# Fitting a nanobody to a DUF3768 protein

The surface this nanobody covers is a stretch of beta strands and the loops around them, a mix of aromatic, aliphatic and charged side chains. It belongs to a DUF3768 domain-containing protein from Pseudomonadota. All structures here are computer models, and the effects on binding are predicted from them, not measured.

The target sequence: MTAARIAELNDAARTSFIGCRVVITKGIAAMDDLDGLYAKVRAFNDFTDRNDPYGEHDLGSVEHEGQTVFWKFDYYDADLLMHSPDASDLAVTCRVLTIMLAEEY

The starting nanobody: QVQLQESGGGLVQAGGSLRLSCAASGSISRTAMVTWYRQAPGKQREWVATMLRGGITSYASSVEGRFTLSRDNAKNTVYLQMNSLKPEDTAVYYCNLRDMLDGYWGQGTQVTVSS

A model of the two together, with the target as the first chain:
């Protein structure tokens, strides 16, 4: 039940970029077709038992401009100081969607 | 604090294999990114590979097909299997673990590939 709720919230935020903070890394910002990348992230639906074993729809990857791009949610508390106490509760969670090149970590 | 310890480096002939380990002192978060970098003398640090979860990995073009990441969560350890090694793979290899606001580095392990 909770995983399905988290997936619902993550899908809504990923598809709209509303209800989360979207953060891109320097390598992403330098891409030629950033709007096309955003469209791929918003349209992502290739969740499998292997890459999404918890059913939360919290991360994935797309190929763009010959590079592997990761996208990933992190759930902070409202003050962005520590982990959210409950990722399924919007009142206590700040969702951060980070879009990054695999080599940027 | 999480501490990382790399191991498994050494001297190997070209064409050989090594398996590097990155052991964490505590549990590795299910959302943590684990990244391997390498640095040869006089060169900038070079990205090698990144793992989020078993099915989500990416490799630098110079190592793709030869290097494979894996993870053993019971041991809090990530492995880098390096096959078909070349002299240009010679470097100190570092693992990096990043989880939300925190990032940790190991001290590195030397890999030397002789021709």
């Amino acid at each position: 039940m909770t995983a399905a709720r988290i997936a619902e919230l993550n899908d809504a935020a990923r598809t709209s970029f509303i209800g989360c903070r979207v953060v891109i890394t320097k390598g992403i910002a330098a891409m030629d077709d950033l709007d096309g990348l955003y469209a791929k992230v918003r349209a992502f639906n290739d969740f499998t038992d292997r890459n999404d074993p918890y059913g939360e729809h919290d991360l994935g990857s797309v190929e763009h401009e010959g590079q592997t791009v990761f996208w990933k949610f992190d759930y902070y508390d409202a003050d962005l100081l520590m982990h959210s106490p409950d990722a399924s509760d919007l009142a206590v969670t700040c969702r951060v969607l980070t879009i990054m090149l695999a080599e940027e970590y | 604090q999480v501490q990382l310890q790399e191991s498994g480096g050494g001297l190997v002939q070209a064409g050989g294999s090594l398996r590097l380990s990155c052991a964490a002192s505590g549990s590795i978060s299910r959302t943590a990114m684990v990244t391997w970098y390498r640095q040869a003398p006089g060169k900038q640090r070079e990205w090698v590979a990144t793992m989020l979860r078993g099915g989500i990995t990416s490799y630098a073009s110079s190592v793709e097909g030869r290097f494979t990441l894996s993870r053993d969560n019971a041991k809090n350890t990530v492995y880098l299997q390096m096959n078909s090694l070349k002299p240009e793979d010679t470097a100190v290899y570092y693992c990096n673990l990043r989880d939300m606001l925190d990032g940790y580095w190991g001290q590195g392990t030397q890999v030397t590939v002789s021709s």

Residues are numbered sequentially along each chain, not by an antibody scheme. The starting binder touches the target with all three variable loops (CDR1, CDR2 and CDR3) and part of its framework. Each candidate is made from, and compared with, the best design so far, called the parent.

1. What does L101F do in CDR3? Its predicted effect is positive. Leu101 touches only the target's Tyr76, while Phe101 also reaches Leu81, Met82 and His83 in the adjoining loop. The broader ring probably covers this largely nonpolar patch more fully. This candidate becomes the parent.

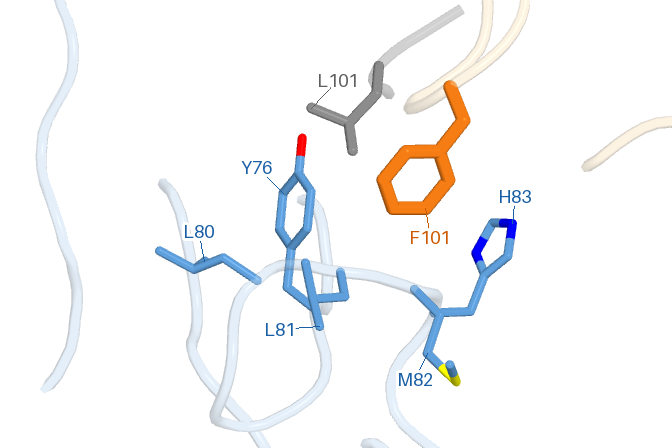
L101F, with the old side chain in gray, the new one in orange, and target residues including Tyr76, Leu81, Met82 and His83 in blue. Only one of the repeated predictions is pictured each time, with dashes for its possible hydrogen bonds; only those that persist from model to model count as bonds in the text.

2. How does L52F+G54N+I56F fare in CDR2? The predicted effect is strongly positive, and all three edits carry forward. Phe52 keeps leucine's partners on the target, Leu59 and Phe70. Asn54 hydrogen-bonds to the backbone of target Asn51, as glycine does, and adds packing against Tyr54 and Leu59. Phe56 keeps target Asn51 and Leu59 but leaves Gly60 and Phe70. The whole binder also shifts: among other changes, its Thr31 meets target His83 and its Arg30 parts from target Tyr54 and Glu56. No single edit can be credited from this comparison.

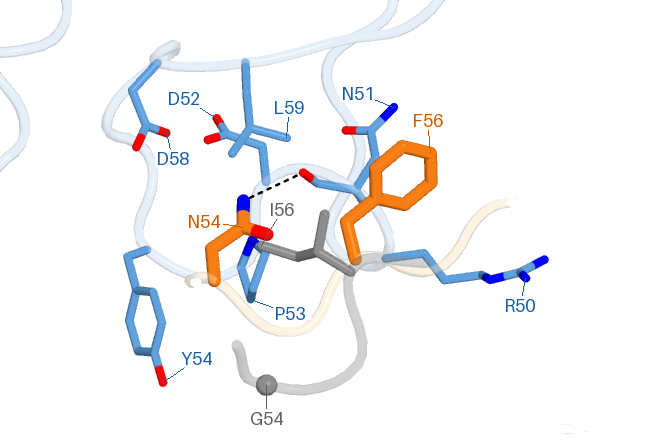
I56F and G54N near target Asn51, Tyr54 and Leu59, with the old binder laid onto the new pose.

3. Can one basic residue replace another in CDR2, as in R53K? The predicted effect is negative, so the parent stays. Lys53 retains arginine's salt bridges to target Asp58 and Asp74 and its hydrogen bond to the Phe73 backbone. It also avoids a close approach to the like-charged target Lys72, but it no longer rests against Leu59. That lost packing may be the cost.

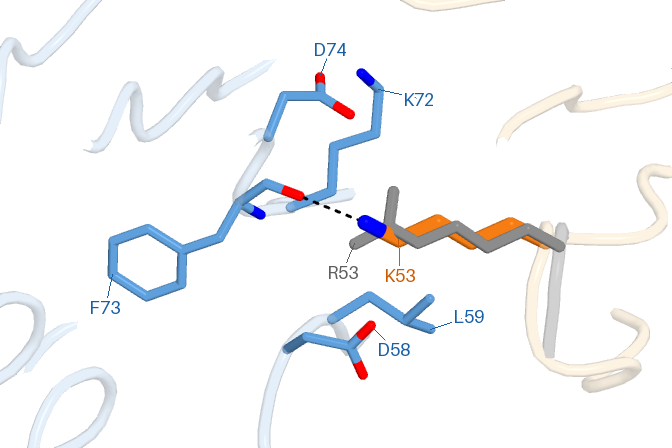
R53K among target Asp58, Leu59, Lys72, Phe73 and Asp74.

4. What happens when N54Y puts a ring in the middle of CDR2? The predicted effect is strongly negative. The parent's Asn54 bonds to the target's Asn51 backbone while lying against Tyr54 and Leu59. With tyrosine, the binder cannot be placed reliably, so there are no new contacts to read. The ring may be too bulky for a spot that suits a small amide.

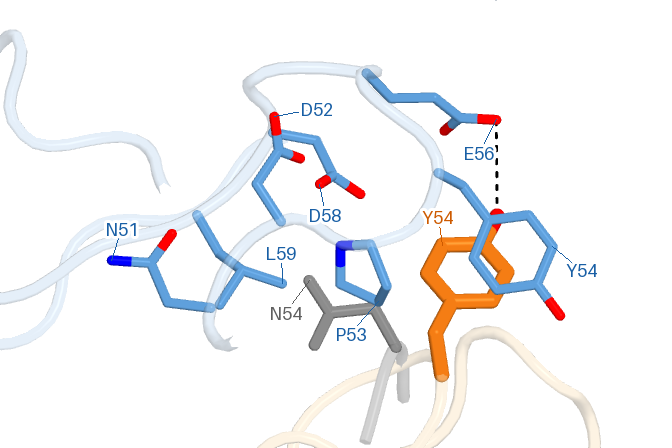
N54Y beside target Asn51, Pro53, Tyr54 and Leu59.

5. And M100N, a polar edit in CDR3? Here too the predicted effect is strongly negative. The binder's Met100 lies against target Asp74, Tyr76 and His83, and its backbone hydrogen-bonds to Tyr76. The candidate has no dependable pose. Asparagine, shorter and more polar, probably cannot reproduce the packing of methionine's flexible chain.

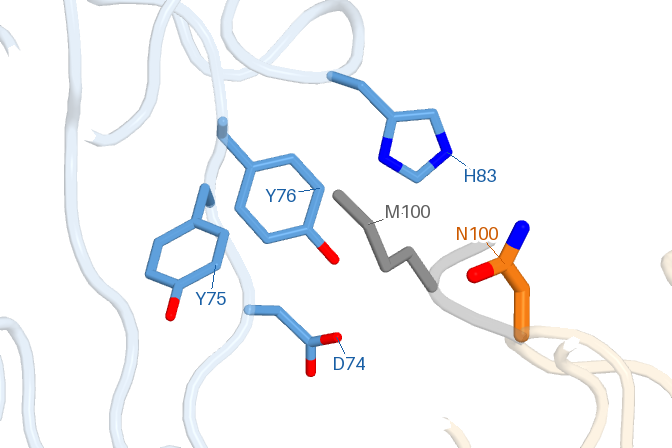
M100N with target Asp74, Tyr75, Tyr76 and His83.

6. What comes of exchanging three phenylalanines through F52Y+F56M+F101D? A large negative effect is predicted. In the parent, Phe52 and Phe56 share the target's Leu59, while Phe101 covers the patch around Tyr76. No clear binding arrangement emerges for the candidate. A charged aspartate seems ill suited to that patch, but its share of the loss cannot be separated from the others.

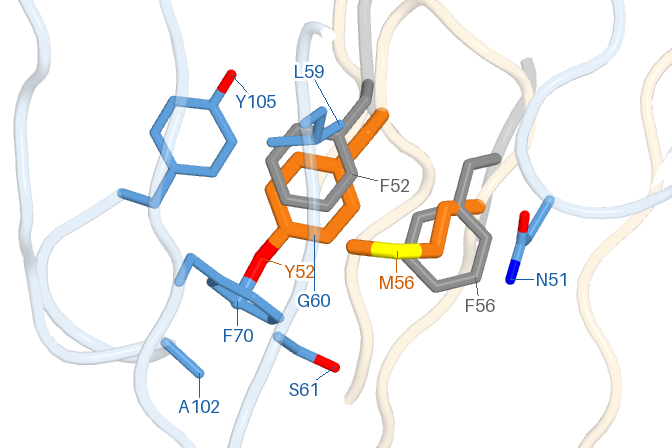
F56M and F52Y near target Asn51, Leu59, Ser61 and Phe70.

7. How about R53G+N54R+M100G, spanning CDR2 and CDR3? Its predicted effect is strongly negative. The glycines remove the side chains that bridge to target Asp58 and Asp74 and lie against Tyr76 and His83, while a long arginine replaces the amide beside target Asn51. The model does not settle on a pose, and any of these edits could be responsible.

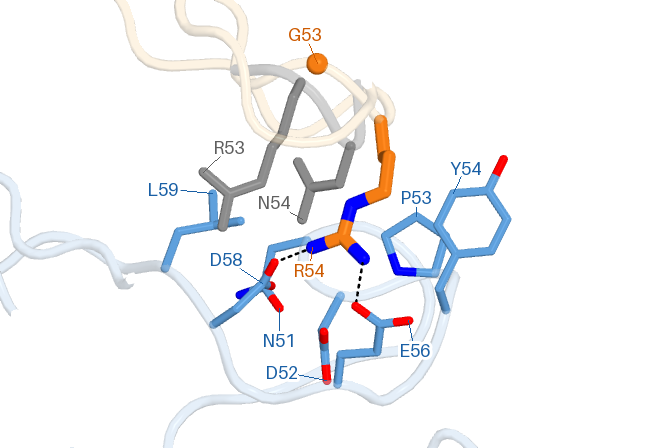
N54R and R53G alongside target Asn51, Tyr54, Asp58 and Leu59.

8. Where does F52Y+R53Y+F56L take CDR2? The predicted effect is negative by a wide margin. All three parent residues touch the target's Leu59, so the edits rework much of its surroundings at once. With the candidate's placement uncertain, contacts cannot say which edit matters.

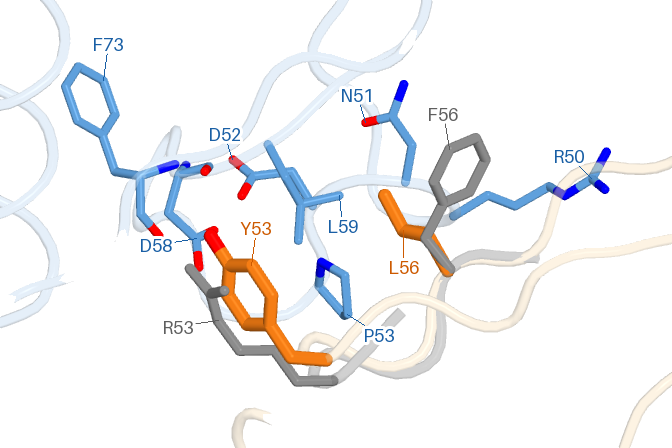
R53Y and F56L near target Asn51, Asp58 and Leu59, with the candidate laid onto the parent's pose.

9. What does F52Y do alone? It has a strongly negative predicted effect. Phe52 sits against the target's hydrophobic Leu59 and Phe70, and one added hydroxyl leaves the binder without a trustworthy pose. Plausibly the hydroxyl finds neither room nor a hydrogen-bond partner there. This edit could be enough to account for candidates 6 and 8, which leaves their other edits unjudged.

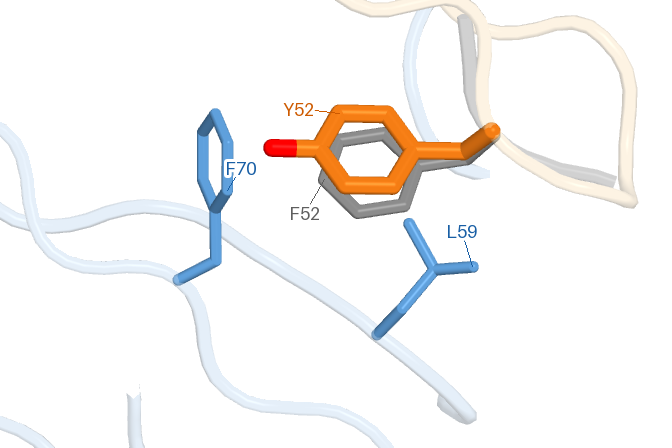
F52Y beside target Leu59 and Phe70, with the candidate laid onto the parent's pose.

10. What follows from N54K+S58A+M100Y, across CDR2 and CDR3? The predicted effect is large and negative. Besides replacing Asn54 and Met100, the candidate trims the binder's Ser58, which touches target Phe70. Its modelled position is too uncertain to interpret. Positions 54 and 100 are already sensitive to single edits, so this says little about the alanine.

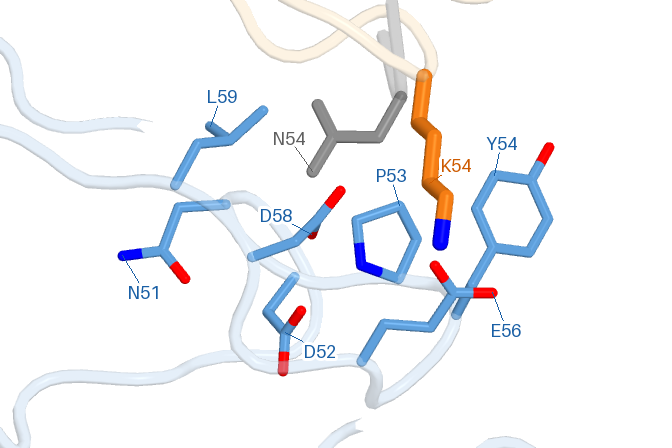
N54K near target Asn51, Tyr54 and Glu56, with the candidate laid onto the parent's pose.

11. How does CDR3 respond to F101Y? The predicted effect is strongly negative. Where Phe101 rests on target Tyr76, Leu81, Met82 and His83, Tyr101 only grazes the first three. Over in CDR2, Arg53 also loses its contact with target Leu59 and its bond to the Phe73 backbone. The hydroxyl may keep the ring from seating, with consequences elsewhere in the interface.

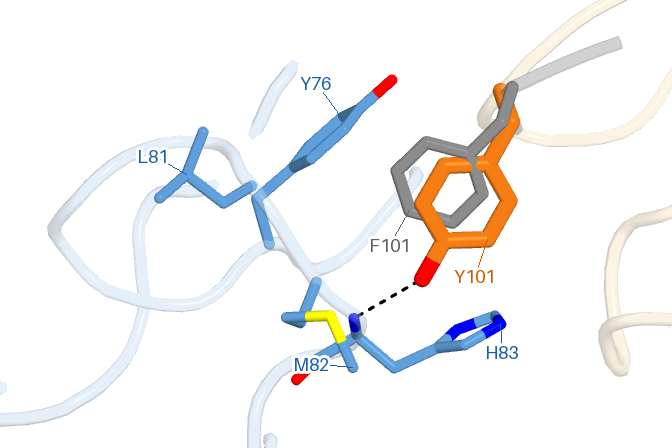
F101Y with target Tyr76, Leu81, Met82 and His83.

12. What about a smaller hydrophobic residue in CDR2, with F52V? A strongly negative effect is predicted, and the candidate finds no convincing pose. Short, branched valine probably cannot span target Leu59 and Phe70 as the ring does. Together with F52Y, this suggests that the site needs both reach and a nonpolar tip. Candidate 2 remains the parent.

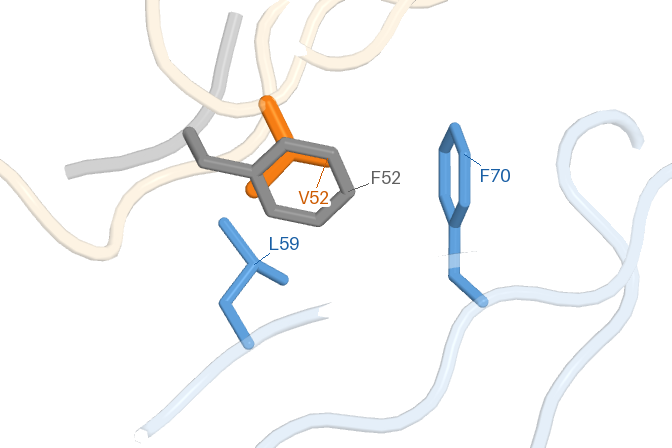
F52V next to target Leu59 and Phe70.

13. What does R53Y do by itself in CDR2? The predicted effect is positive, making this the new parent. Tyr53 gives up arginine's salt bridges and its bond to the target's Phe73 backbone. Instead it hydrogen-bonds to target Asp58 and lies against Tyr54, Asp58 and Leu59, with no positive charge near Lys72. Elsewhere, the binder's Arg45 gains target Tyr105 and its Phe56 gains Ser61, while its Thr31 leaves His83. Comparing lysine, arginine and tyrosine, packing seems to matter more here than charge pairing. The same edit is part of candidate 8, so a poor combination can hide a useful change.

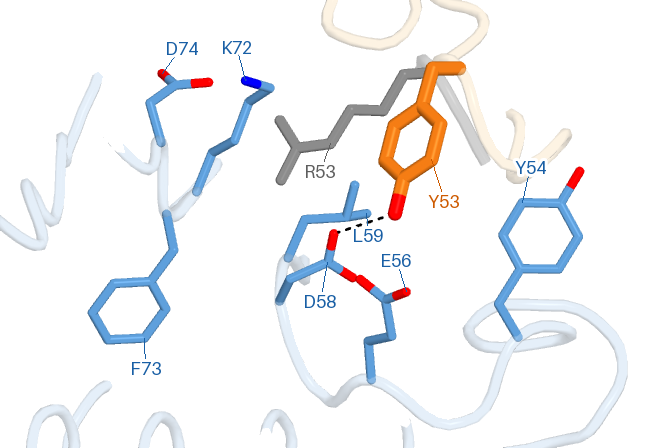
R53Y among target Tyr54, Asp58, Leu59, Lys72 and Asp74.

14. What if F56I restores the starting residue at this CDR2 position? The predicted effect is strongly negative. Phe56 touches target Asn51, Leu59 and Ser61, whereas Ile56 touches Asn51 and Pro53. The binder's Met33 picks up target Tyr105, but its Arg45 loses that residue and its Tyr37 loses a bond to the Glu104 backbone. In the remodelled loop, the ring appears to give a reach that isoleucine lacks.

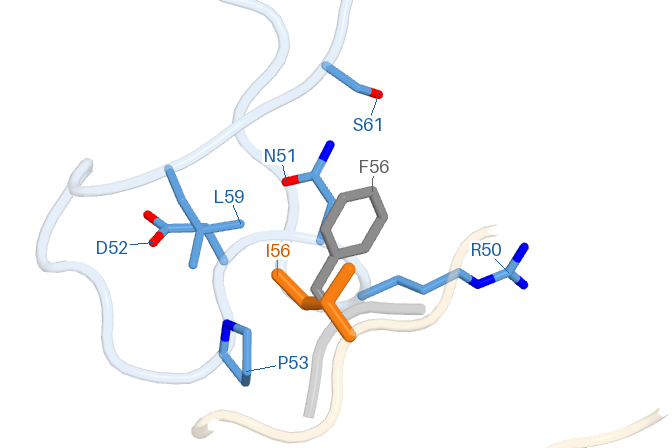
F56I near target Asn51, Pro53, Leu59 and Ser61.

15. How does another arginine-to-tyrosine edit, R98Y in CDR3, turn out? Its predicted effect is strongly negative. Arg98 merely brushes target Tyr105, and Tyr98 makes no consistent contact, so direct contacts do not explain a loss this large. The cause may be indirect: the binder's Arg45 and Tyr53 lose target Tyr105 and Tyr54 respectively, and its Tyr37 trades a bond to the Glu104 backbone for one to Tyr105.

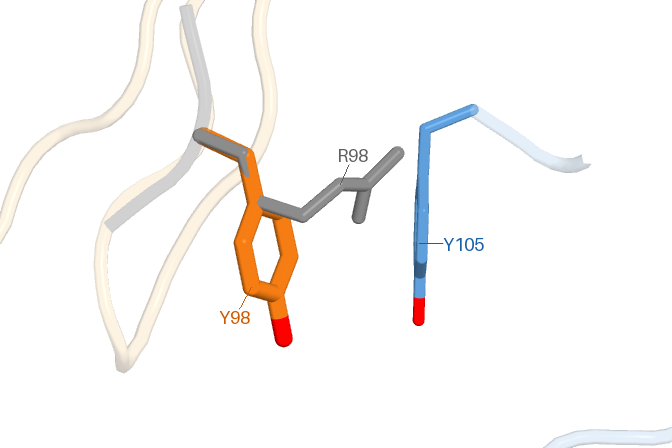
R98Y beside target Tyr105.

16. What is the net result of S29H+N54Q+F56S in CDR1 and CDR2? The predicted effect is heavily negative. His29 hydrogen-bonds to and leans on target His83, which serine hardly reaches, and Gln54 keeps asparagine's contacts. However, Ser56 retains only target Asn51, and the binder's Tyr53 lets go of Asp58 and Leu59. Removing the Phe56 ring is a likely cause, in line with candidate 14, though it is not isolated here.

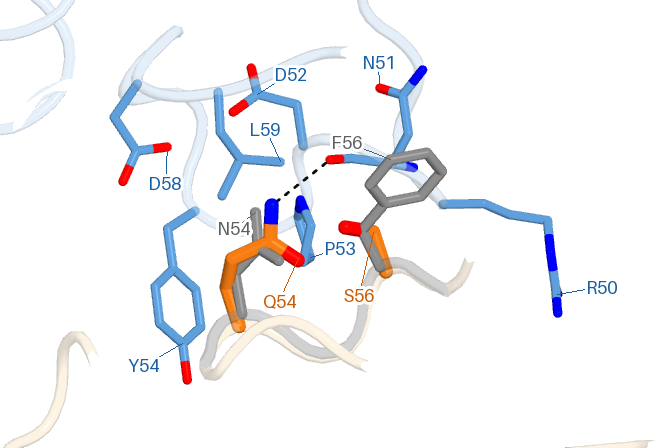
N54Q and F56S with target Asn51, Pro53, Tyr54, Asp58 and Leu59.

17. What does R30K do in CDR1? The predicted effect is about neutral, and the parent is kept. Arg30 forms a salt bridge with target Glu56, while Lys30 has no lasting partner. Meanwhile the binder's Met33 meets target Lys72, and its Thr57 backbone bonds to target Arg50. Either these gains compensate or the salt bridge is worth little.

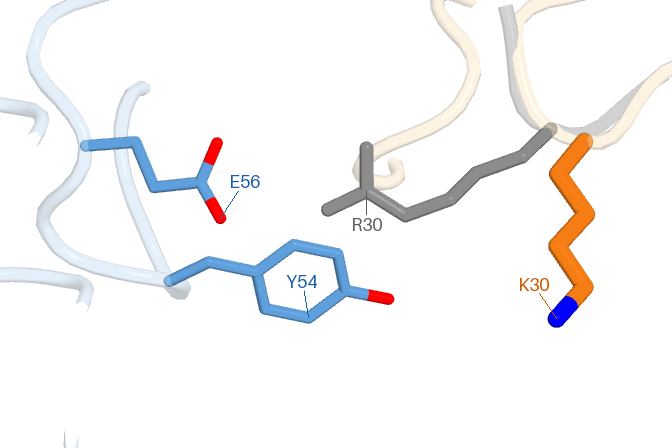
R30K near target Tyr54 and Glu56.

The best design overall is candidate 13, which carries L52F+R53Y+G54N+I56F+L101F. Against the starting nanobody, the predicted effect is strongly positive, and the interface is modelled with confidence.

Its sequence: QVQLQESGGGLVQAGGSLRLSCAASGSISRTAMVTWYRQAPGKQREWVATMFYNGFTSYASSVEGRFTLSRDNAKNTVYLQMNSLKPEDTAVYYCNLRDMFDGYWGQGTQVTVSS

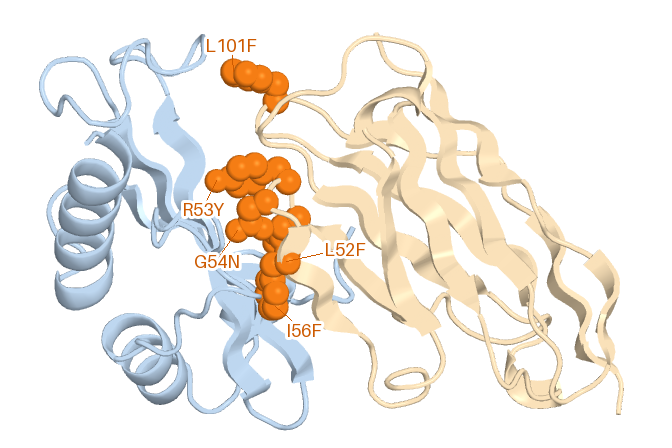
The final complex, with the target in pale blue, the binder in pale orange and side chains that differ from the start as orange spheres.

So what does this target want from a binder? The predictions favor a CDR2 that gathers around the target's Leu59. That means phenylalanine at binder positions 52 and 56, a tyrosine at 53 that both packs and hydrogen-bonds to target Asp58, and a compact asparagine at 54 bonded to the target's Asn51 backbone. In CDR3, they favor nonpolar side chains, Met100 and Phe101, over the patch around target Tyr76 and His83. The binder's framework residues Tyr37, Arg45, Trp47 and Trp105 cover the target's C-terminal end, although no candidate tests them.

The predictions argue against adding a hydroxyl to the binder's Phe52 or Phe101, shrinking the side chains at 52 or 56, placing lysine at 53 or asparagine at 100, and putting tyrosine at 54 or 98. The salt bridges from binder positions 30 and 53 appear replaceable. Predicted binding to this surface seems to depend most on closely fitted packing, with polar groups placed where they have a partner.